The target is a GIY-YIG domain-containing protein from Bacillales, possibly a single domain of a longer chain. The binding site spans helices, loops and a strand, and offers hydrophobic side chains, exposed backbone and several charges. The binder is a 112-residue nanobody, numbered sequentially rather than by an antibody scheme. Nothing here is measured: all structures and effects on binding are computed predictions.

Target sequence: MMIDPHWKLKIEQLANTFMNLTPVEINTLDRYAFPKKGGIYAFTTIDQDECVYVGKSGDLRDRIFDAHLNGKGESSLRDALLGRKKTRKPIPVTTIDELDEYVVDNYSLRFYVIEDITLRGCLEDYLNALLKPVYSVSLSMK

Starting nanobody: EVQLVESGGGLVQAGGSLRLSCVASGITISNNQTAWYRQPPGNERDWVATIVEDLTQYADSVKGRFTVSRDNAKNTLYLQMNSLEPEDTATYYCWDYKNSIWGQGTLVTVSS

Computed backbone of the complex, before any changes:
């Protein structure tokens, strides 16, 4: 059983590039900034750049802007923040408006286009293994 | 002060080429993630190409025909568009990921 050295280098290079992206303030992002393409993304704390969530999608605009940020559709991040996934540390909010405000006030965002389905899945898994984000579902639920 | 300005758009026949420029001022775009987006008439703005350091990515519809590049000395992002098709007709915008700013756009019209 052997590691493919070209694949290993590719995964490591892309993960390093992604982690080294400057986090973006969420309230400055309009809907158009999110590509209608597949990719990976991460939410990090504003003060410490600590990763709290890593995910992937076939459509970054739909997953990040519509679902995670605006509550249109399923959002494991929103569920985790509200304590619906048996997280250890739900945030102290009671309304959807408070949740939306909390996310904007406490987190920054990175995203990167990766249309190759296998590659973005492998990168999501690699980043989750390295960073162990407190709210990521793949570590605790799937 | 912090500004992106696109230029180089115009009318071109199918099969032709154009080079778009995006000049940054008030910020340095070297090594930053920067991208080209386009908005076809009557449609939403969507992603075309990205450059981060020396890594580039392209939407499938433009791969092999478009090349994104950056001149750090001129603080300028480029999009070389070859083998242009009528479906490439759009207003082209540059986007600076770090500062979350758009340019004003430059119109590209590709006639058959």
């Amino acid at each position: 059983m052997m590691i493919d050295p070209h694949w290993k280098l590719k995964i490591e290079q892309l993960a390093n590039t992604f982690m080294n992206l400057t986090p973006v303030e969420i309230n400055t992002l309009d809907r158009y900034a999110f590509p209608k393409k597949g990719g990976i993304y991460a939410f990090t704390t504003i003060d410490q750049d600590e990763c709290v969530y890593v995910g992937k999608s076939g459509d970054l605009r739909d997953r990040i802007f519509d679902a995670h940020l605006n509550g249109k559709g399923e959002s494991s991040l929103r569920d985790a923040l509200l304590g619906r996934k048996k997280t250890r540390k739900p945030i102290p909010v009671t309304t959807i408006d408070e949740l939306d405000e909390y996310v904007v006030d406490n987190y920054s965002l990175r995203f990167y286009v990766i249309e190759d389905i296998t590659l973005r899945g492998c990168l999501e898994d690699y980043l989750n293994a390295l960073l162990k984000p407190v709210y990521s579902v793949s570590l605790s639920m799937k | 002060e912090v500004q992106l300005v696109e230029s180089g758009g115009g009318l071109v026949q199918a099969g032709g080429s154009l080079r778009l420029s995006c000049v940054a001022s008030g910020i340095t775009i070297s090594n930053n993630q920067t991208a080209w987006y386009r908005q076809p008439p009557g449609n939403e703005r969507d992603w075309v190409a990205t450059i981060v350091e020396d890594l580039t990515q392209y939407a499938d519809s433009v791969k092999g025909r478009f090349t994104v590049s950056r001149d750090n000395a001129k603080n300028t992002l480029y999009l070389q568009m070859n083998s242009l098709e009528p479906e490439d007709t759009a207003t082209y915008y540059c986007w600076d990921y770090k500062n979350s700013i758009w340019g004003q756009g430059t119109l590209v019209t590709v006639s058959s």

The starting nanobody meets the target through its three CDR loops and its framework. It is the first lead, and each design makes one edit to the current lead.

## Design 1: position 100

The first edit puts threonine in place of Ser100, a CDR3 residue that packs against the target's Thr28 and hydrogen-bonds to it. The variant is predicted to roughly match the current lead, which stays. Threonine keeps both interactions, so its extra methyl group seems tolerated but brings no benefit.

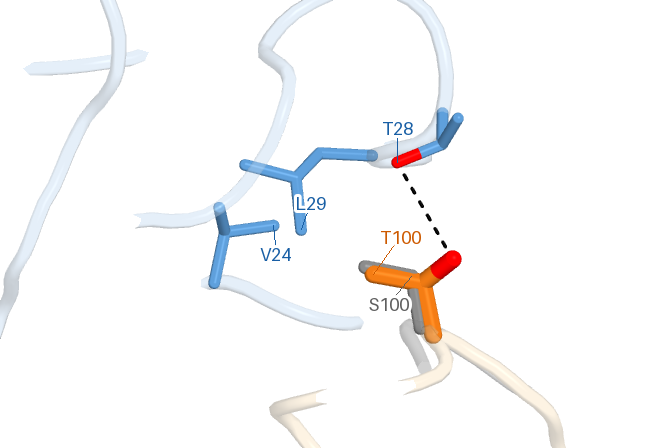
Threonine (orange) in place of Ser100 (gray), with the target's Val24, Thr28 and Leu29 in blue. Only one of the repeated predictions is pictured each time, with dashes for its possible hydrogen bonds; the discussion ignores those that don't recur across predictions.

## Design 2: position 34

Leucine goes in place of Thr34, a CDR1 residue with no steady target contact. Predicted affinity comes out behind the current lead's. Leucine makes no steady contact either. Elsewhere, the binder's Gln57 gains packing on target Val113, while its Asp46 loses a hydrogen bond to the backbone of target Lys36. The cost is probably indirect, perhaps a shift in how the nanobody sits.

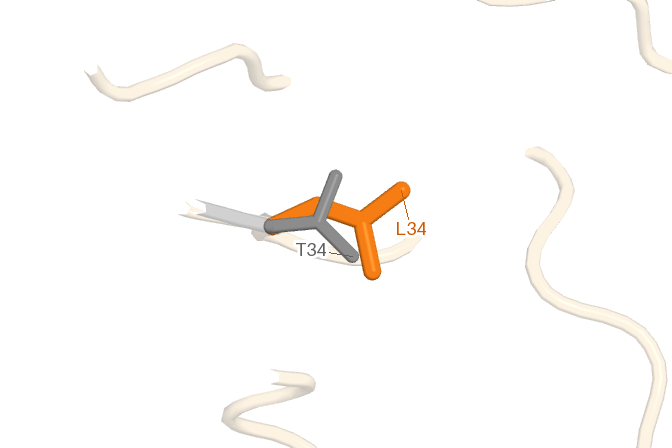
Leucine in place of Thr34, with no target residue near enough to draw.

## Design 3: position 100

This design has arginine in place of Ser100, the partner of target Thr28. The computed verdict on binding is strongly unfavorable. No reliable bound arrangement emerges, so there are no new contacts to inspect. A long, charged side chain may not fit where serine and threonine do.

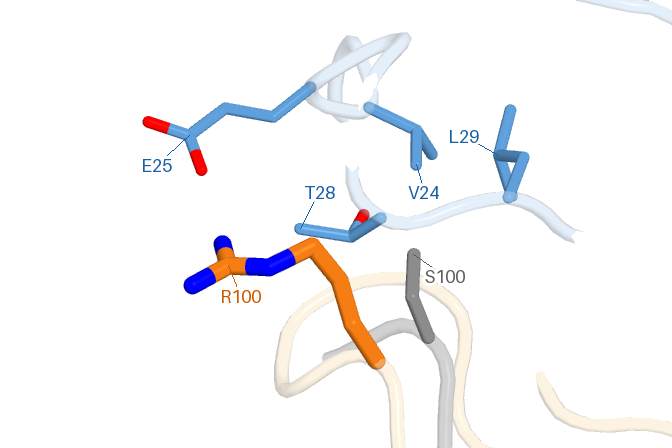
Arginine in place of Ser100, near the target's Val24, Glu25, Thr28 and Leu29.

## Design 4: position 33

Valine goes in place of Gln33, which packs against the target's Leu21 from CDR1. Modelled binding deteriorates sharply, and the nanobody cannot be placed on the target with confidence. Valine might seem a natural partner for leucine, but it is short and branches close to the backbone, so it may lack glutamine's reach.

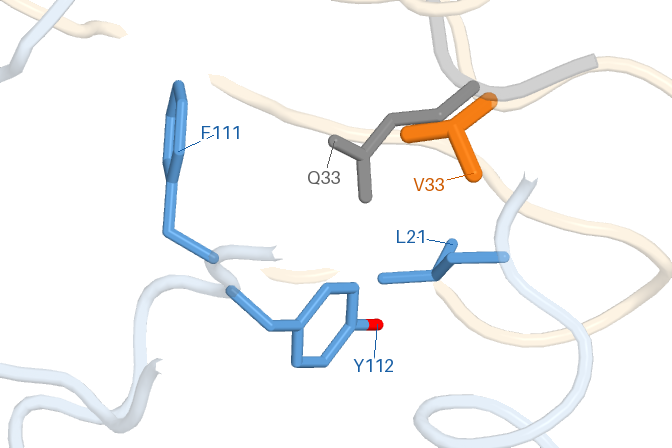
Valine in place of Gln33, near the target's Leu21, Phe111 and Tyr112.

## Design 5: position 97

The edit is serine in place of Tyr97, whose ring rests on the target's Phe111 from CDR3. The variant is predicted to outperform the current lead and takes over from it.

Serine only grazes target Val24, and the neighboring contacts change. The binder's Trp95 leaves target Leu29, and its Lys98 leaves target Thr22. Its Ser100 loses the original hydrogen bond to Thr28 but gains packing on Leu29. Removing the ring may let CDR3 settle more comfortably, even at the price of some contacts.

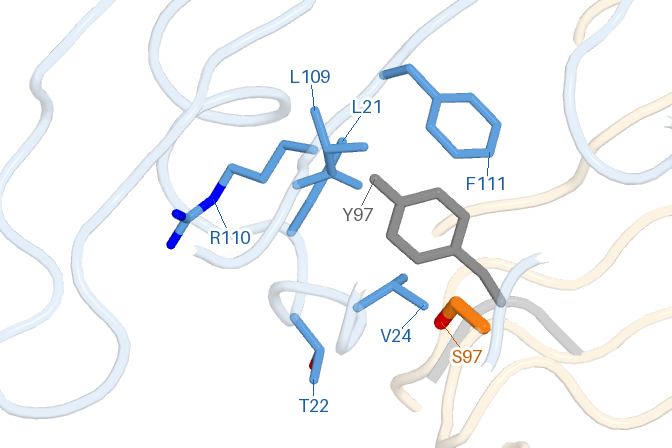
Serine in place of Tyr97, near the target's Leu21, Thr22, Val24 and Phe111.

## Design 6: position 58

Histidine goes in place of Tyr58, a CDR2 residue that just brushes the target's Glu115. Predicted affinity comes out ahead, and this design becomes the current lead, carrying Ser97 and His58. Histidine touches Glu115 just as lightly, so the contacts do not explain the gain.

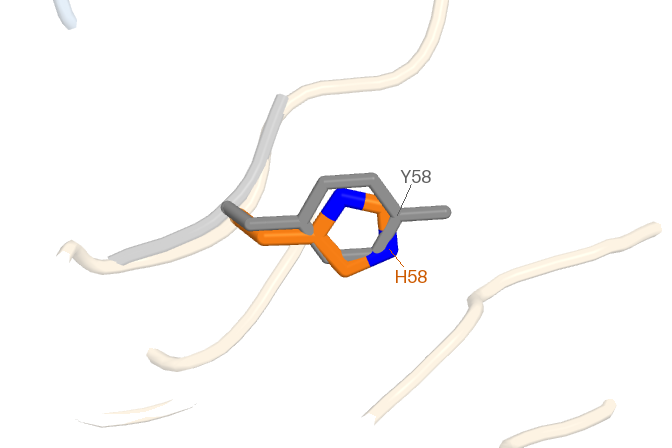
Histidine in place of Tyr58, with no target residue near enough to draw.

## Design 7: position 97

Next comes histidine in place of Ser97, which makes only glancing contact with target Val24. The predicted effect on binding is unfavorable, and serine stays.

Histidine packs on the target's Val24 and Phe111 and hydrogen-bonds to the backbone of Thr22. The binder's Trp95, Lys98 and Ser100 revert to the contacts they had alongside tyrosine. A ring here appears to restore the earlier, less favored arrangement of CDR3.

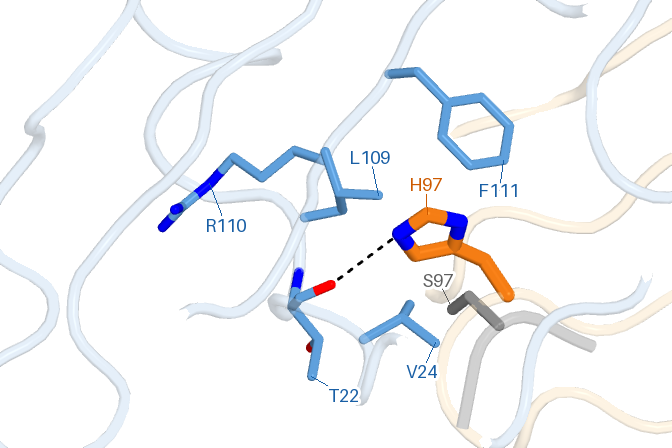
Histidine in place of Ser97, near the target's Thr22, Val24 and Phe111.

## Design 8: position 57

Tyrosine goes in place of Gln57. In the current lead, this CDR2 residue packs on the target's Tyr112 and Val113 and hydrogen-bonds to the Val113 backbone. Binding is expected to deteriorate greatly.

Tyrosine keeps these contacts and adds a hydrogen bond to Tyr112. In the framework, however, Glu44 loses its salt bridge to target Arg31, and Asp46 loses its packing and hydrogen bond with target Lys36. The bulky ring may tilt the nanobody, trading a local gain for losses farther away.

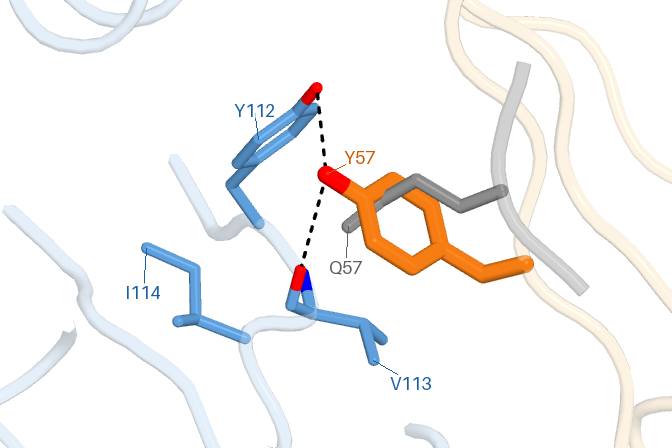
Tyrosine in place of Gln57, beside the target's Tyr112, Val113 and Ile114.

## Design 9: position 33

This design has threonine in place of Gln33, which in the current lead packs on target Leu21 and also hydrogen-bonds to the backbone of target Phe111. The lead is predicted to remain by far the better binder.

Threonine hardly reaches Leu21 and lacks the hydrogen bond, and the binder's Trp95 loses its packing on Phe111. Since polar threonine and nonpolar valine both fare badly, length or branching probably matters more than polarity alone.

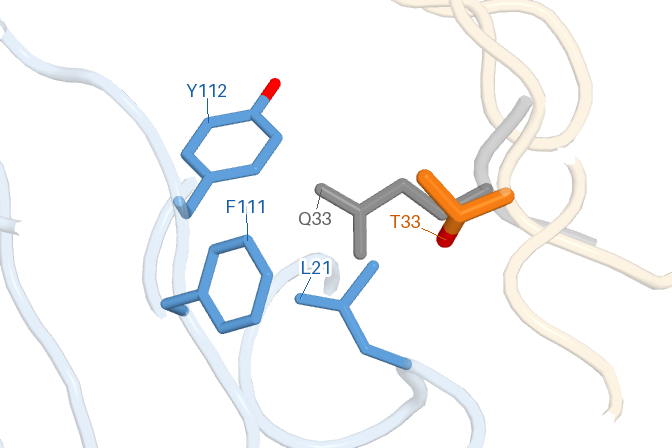
Threonine in place of Gln33, near the target's Leu21, Phe111 and Tyr112.

## Design 10: position 100

Phenylalanine goes in place of Ser100, which now packs on the target's Thr28 and Leu29 and hydrogen-bonds to the Thr28 backbone. Computed affinity falls far behind the current lead's, and no dependable complex emerges. Like arginine, phenylalanine is large and has no hydroxyl, which suggests a tight space suited to a small hydrogen-bonding side chain.

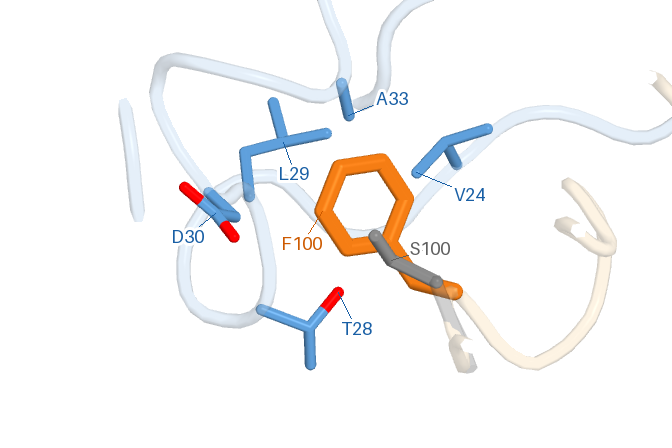
Phenylalanine in place of Ser100, near the target's Thr28, Leu29, Asp30 and Ala33.

## Design 11: position 97

The edit is valine in place of Ser97, at the edge of target Val24. The modelled verdict on binding is strongly unfavorable.

Valine packs on Val24, while target Leu29 again switches its contact from the binder's Ser100 to Trp95. Tyrosine, histidine and valine all share this arrangement, and all trail serine. Size alone cannot explain why valine does worse than histidine; its branching may constrain the loop.

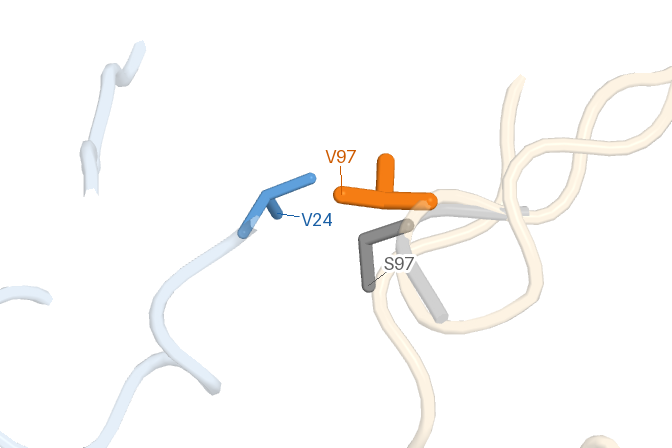
Valine in place of Ser97, beside the target's Val24.

## Design 12: position 99

Histidine goes in place of Asn99, a CDR3 residue that skims the target's Thr28. Predicted binding persists essentially unchanged, and the edit is not kept. Histidine's contact is equally faint, suggesting that this side chain contributes little.

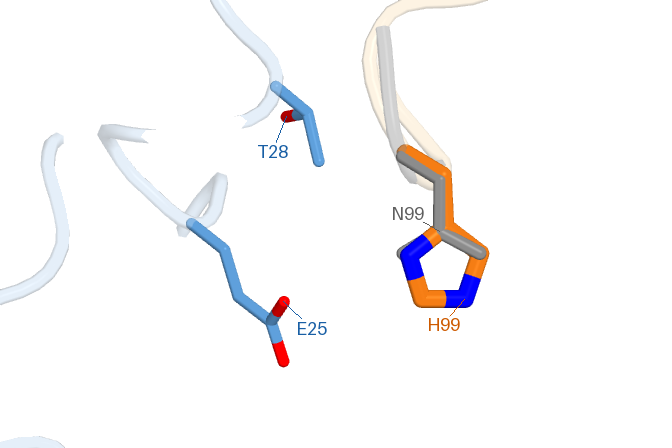
Histidine in place of Asn99, near the target's Glu25 and Thr28.

## Design 13: position 32

This design has histidine in place of Asn32, a CDR1 residue without a stable target contact. It is expected to bind about as well as the current lead, which is retained. Histidine finds no steady partner either, so the position probably lies outside the working interface.

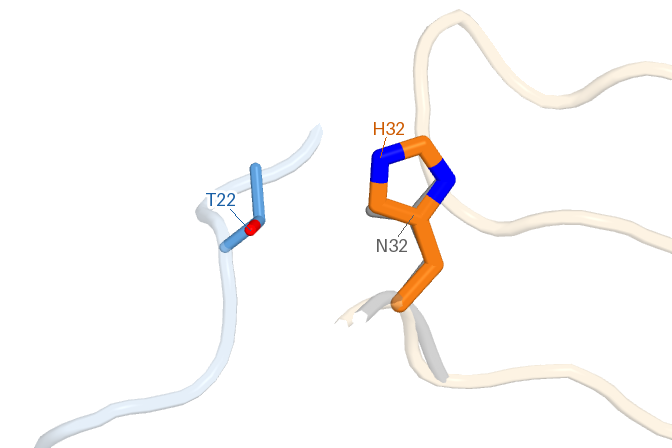
Histidine in place of Asn32, near the target's Thr22.

## Design 14: position 57

Asparagine goes in place of Gln57, which lies against the target's Tyr112 and Val113 and hydrogen-bonds to the Val113 backbone. Predicted affinity comes out ahead, and Asn57 joins Ser97 and His58 in the current lead.

Asparagine keeps the hydrogen bond and the Tyr112 packing but gives up packing on Val113. One methylene shorter, it may fit against the strand more easily, an inference consistent with the large penalty for bulky tyrosine.

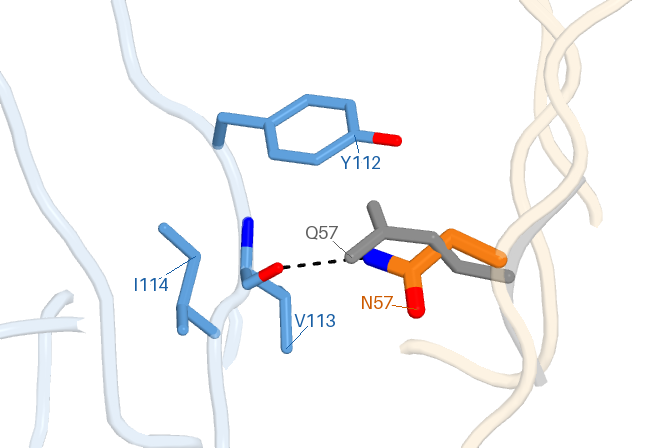
Asparagine in place of Gln57, beside the target's Tyr112, Val113 and Ile114.

## Design 15: position 52

The edit is leucine in place of Val52, which packs on the target's Thr17 and Leu21 from CDR2. The computed effect on binding is unfavorable, so valine stays. Leucine keeps Leu21 but loses Thr17, and the binder's Trp95 comes away from target Phe111. The longer side chain probably suits the shape of this patch less well.

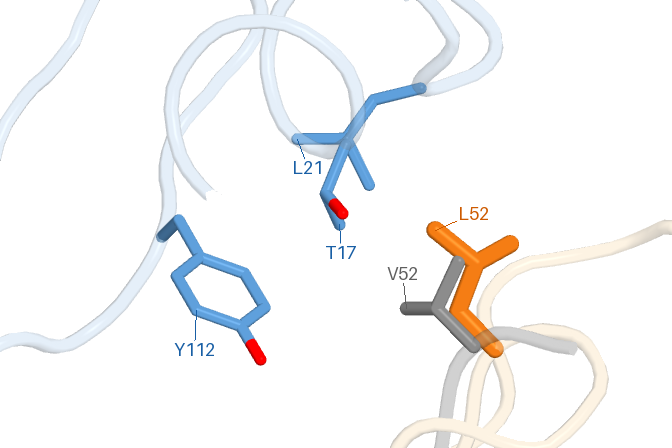
Leucine in place of Val52, near the target's Thr17, Leu21 and Tyr112.

## Design 16: position 59

Leucine goes in place of Ala59, a CDR2 residue in slight contact with the target's Lys37 and Glu115. Modelled binding stays about the same, and the current lead stands. Leucine packs on Lys37, but contact with a flexible lysine side chain may be worth little.

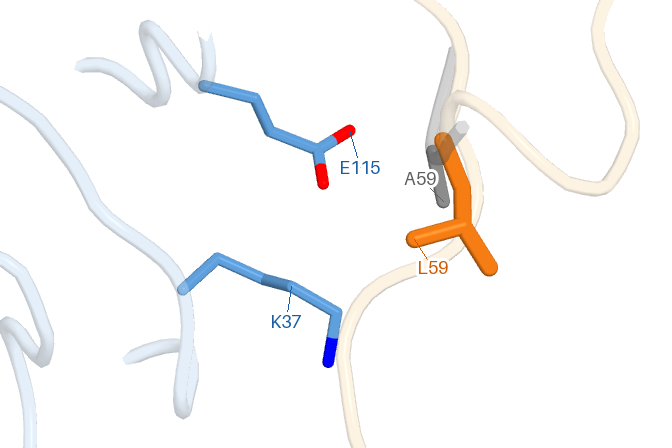
Leucine in place of Ala59, near the target's Lys37 and Glu115.

## The resulting design

The best design overall is Design 14, with serine in place of Tyr97, histidine in place of Tyr58 and asparagine in place of Gln57. It is predicted to bind far better than the starting nanobody, through a confidently modelled interface.

Final nanobody: EVQLVESGGGLVQAGGSLRLSCVASGITISNNQTAWYRQPPGNERDWVATIVEDLTNHADSVKGRFTVSRDNAKNTLYLQMNSLEPEDTATYYCWDSKNSIWGQGTLVTVSS

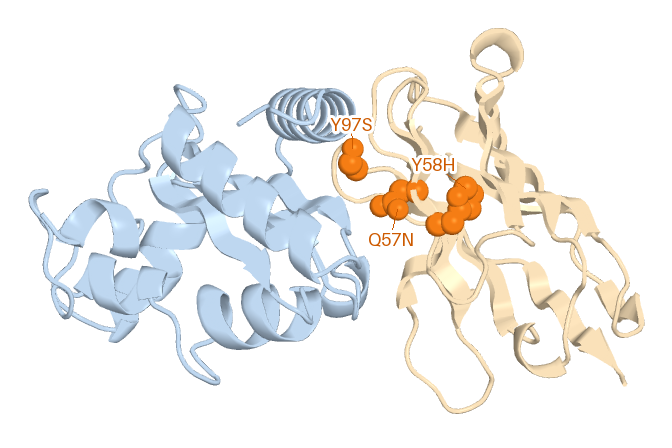
The final complex, with the target in pale blue, the nanobody in pale orange and the side chains that differ from the start as orange spheres.

## What the target favors

In the predictions, the framework carries much of the interface. The binder's Glu44 forms salt bridges with the target's Arg31 and Arg61, and its Asp46 with Lys37 and Arg61. Its aromatic Tyr37, Trp47 and Trp102, together with Trp95 of CDR3, cover the target's Tyr32, Ala33, Pro35, Phe111 and Val113. None of these binder residues is edited here, so their importance is inferred from contacts.

In the binder's loops, the predictions favor long, unbranched glutamine at 33 and compact valine at 52, both against target Leu21. They favor a short amide at 57 to bond with the target's Val113 backbone, serine at 97, and a small hydroxyl side chain at 100 beside target Thr28. Histidine is preferred to tyrosine at 58 for unclear reasons, while 32, 59 and 99 tolerate the edits tried.

The predictions argue against bulk at 57 and 100, short branched residues at 33, valine or the tested rings at 97, and leucine at 34 or 52. Each gain comes from a smaller side chain, and an added contact is no reason to keep an edit that unsettles the rest of the interface.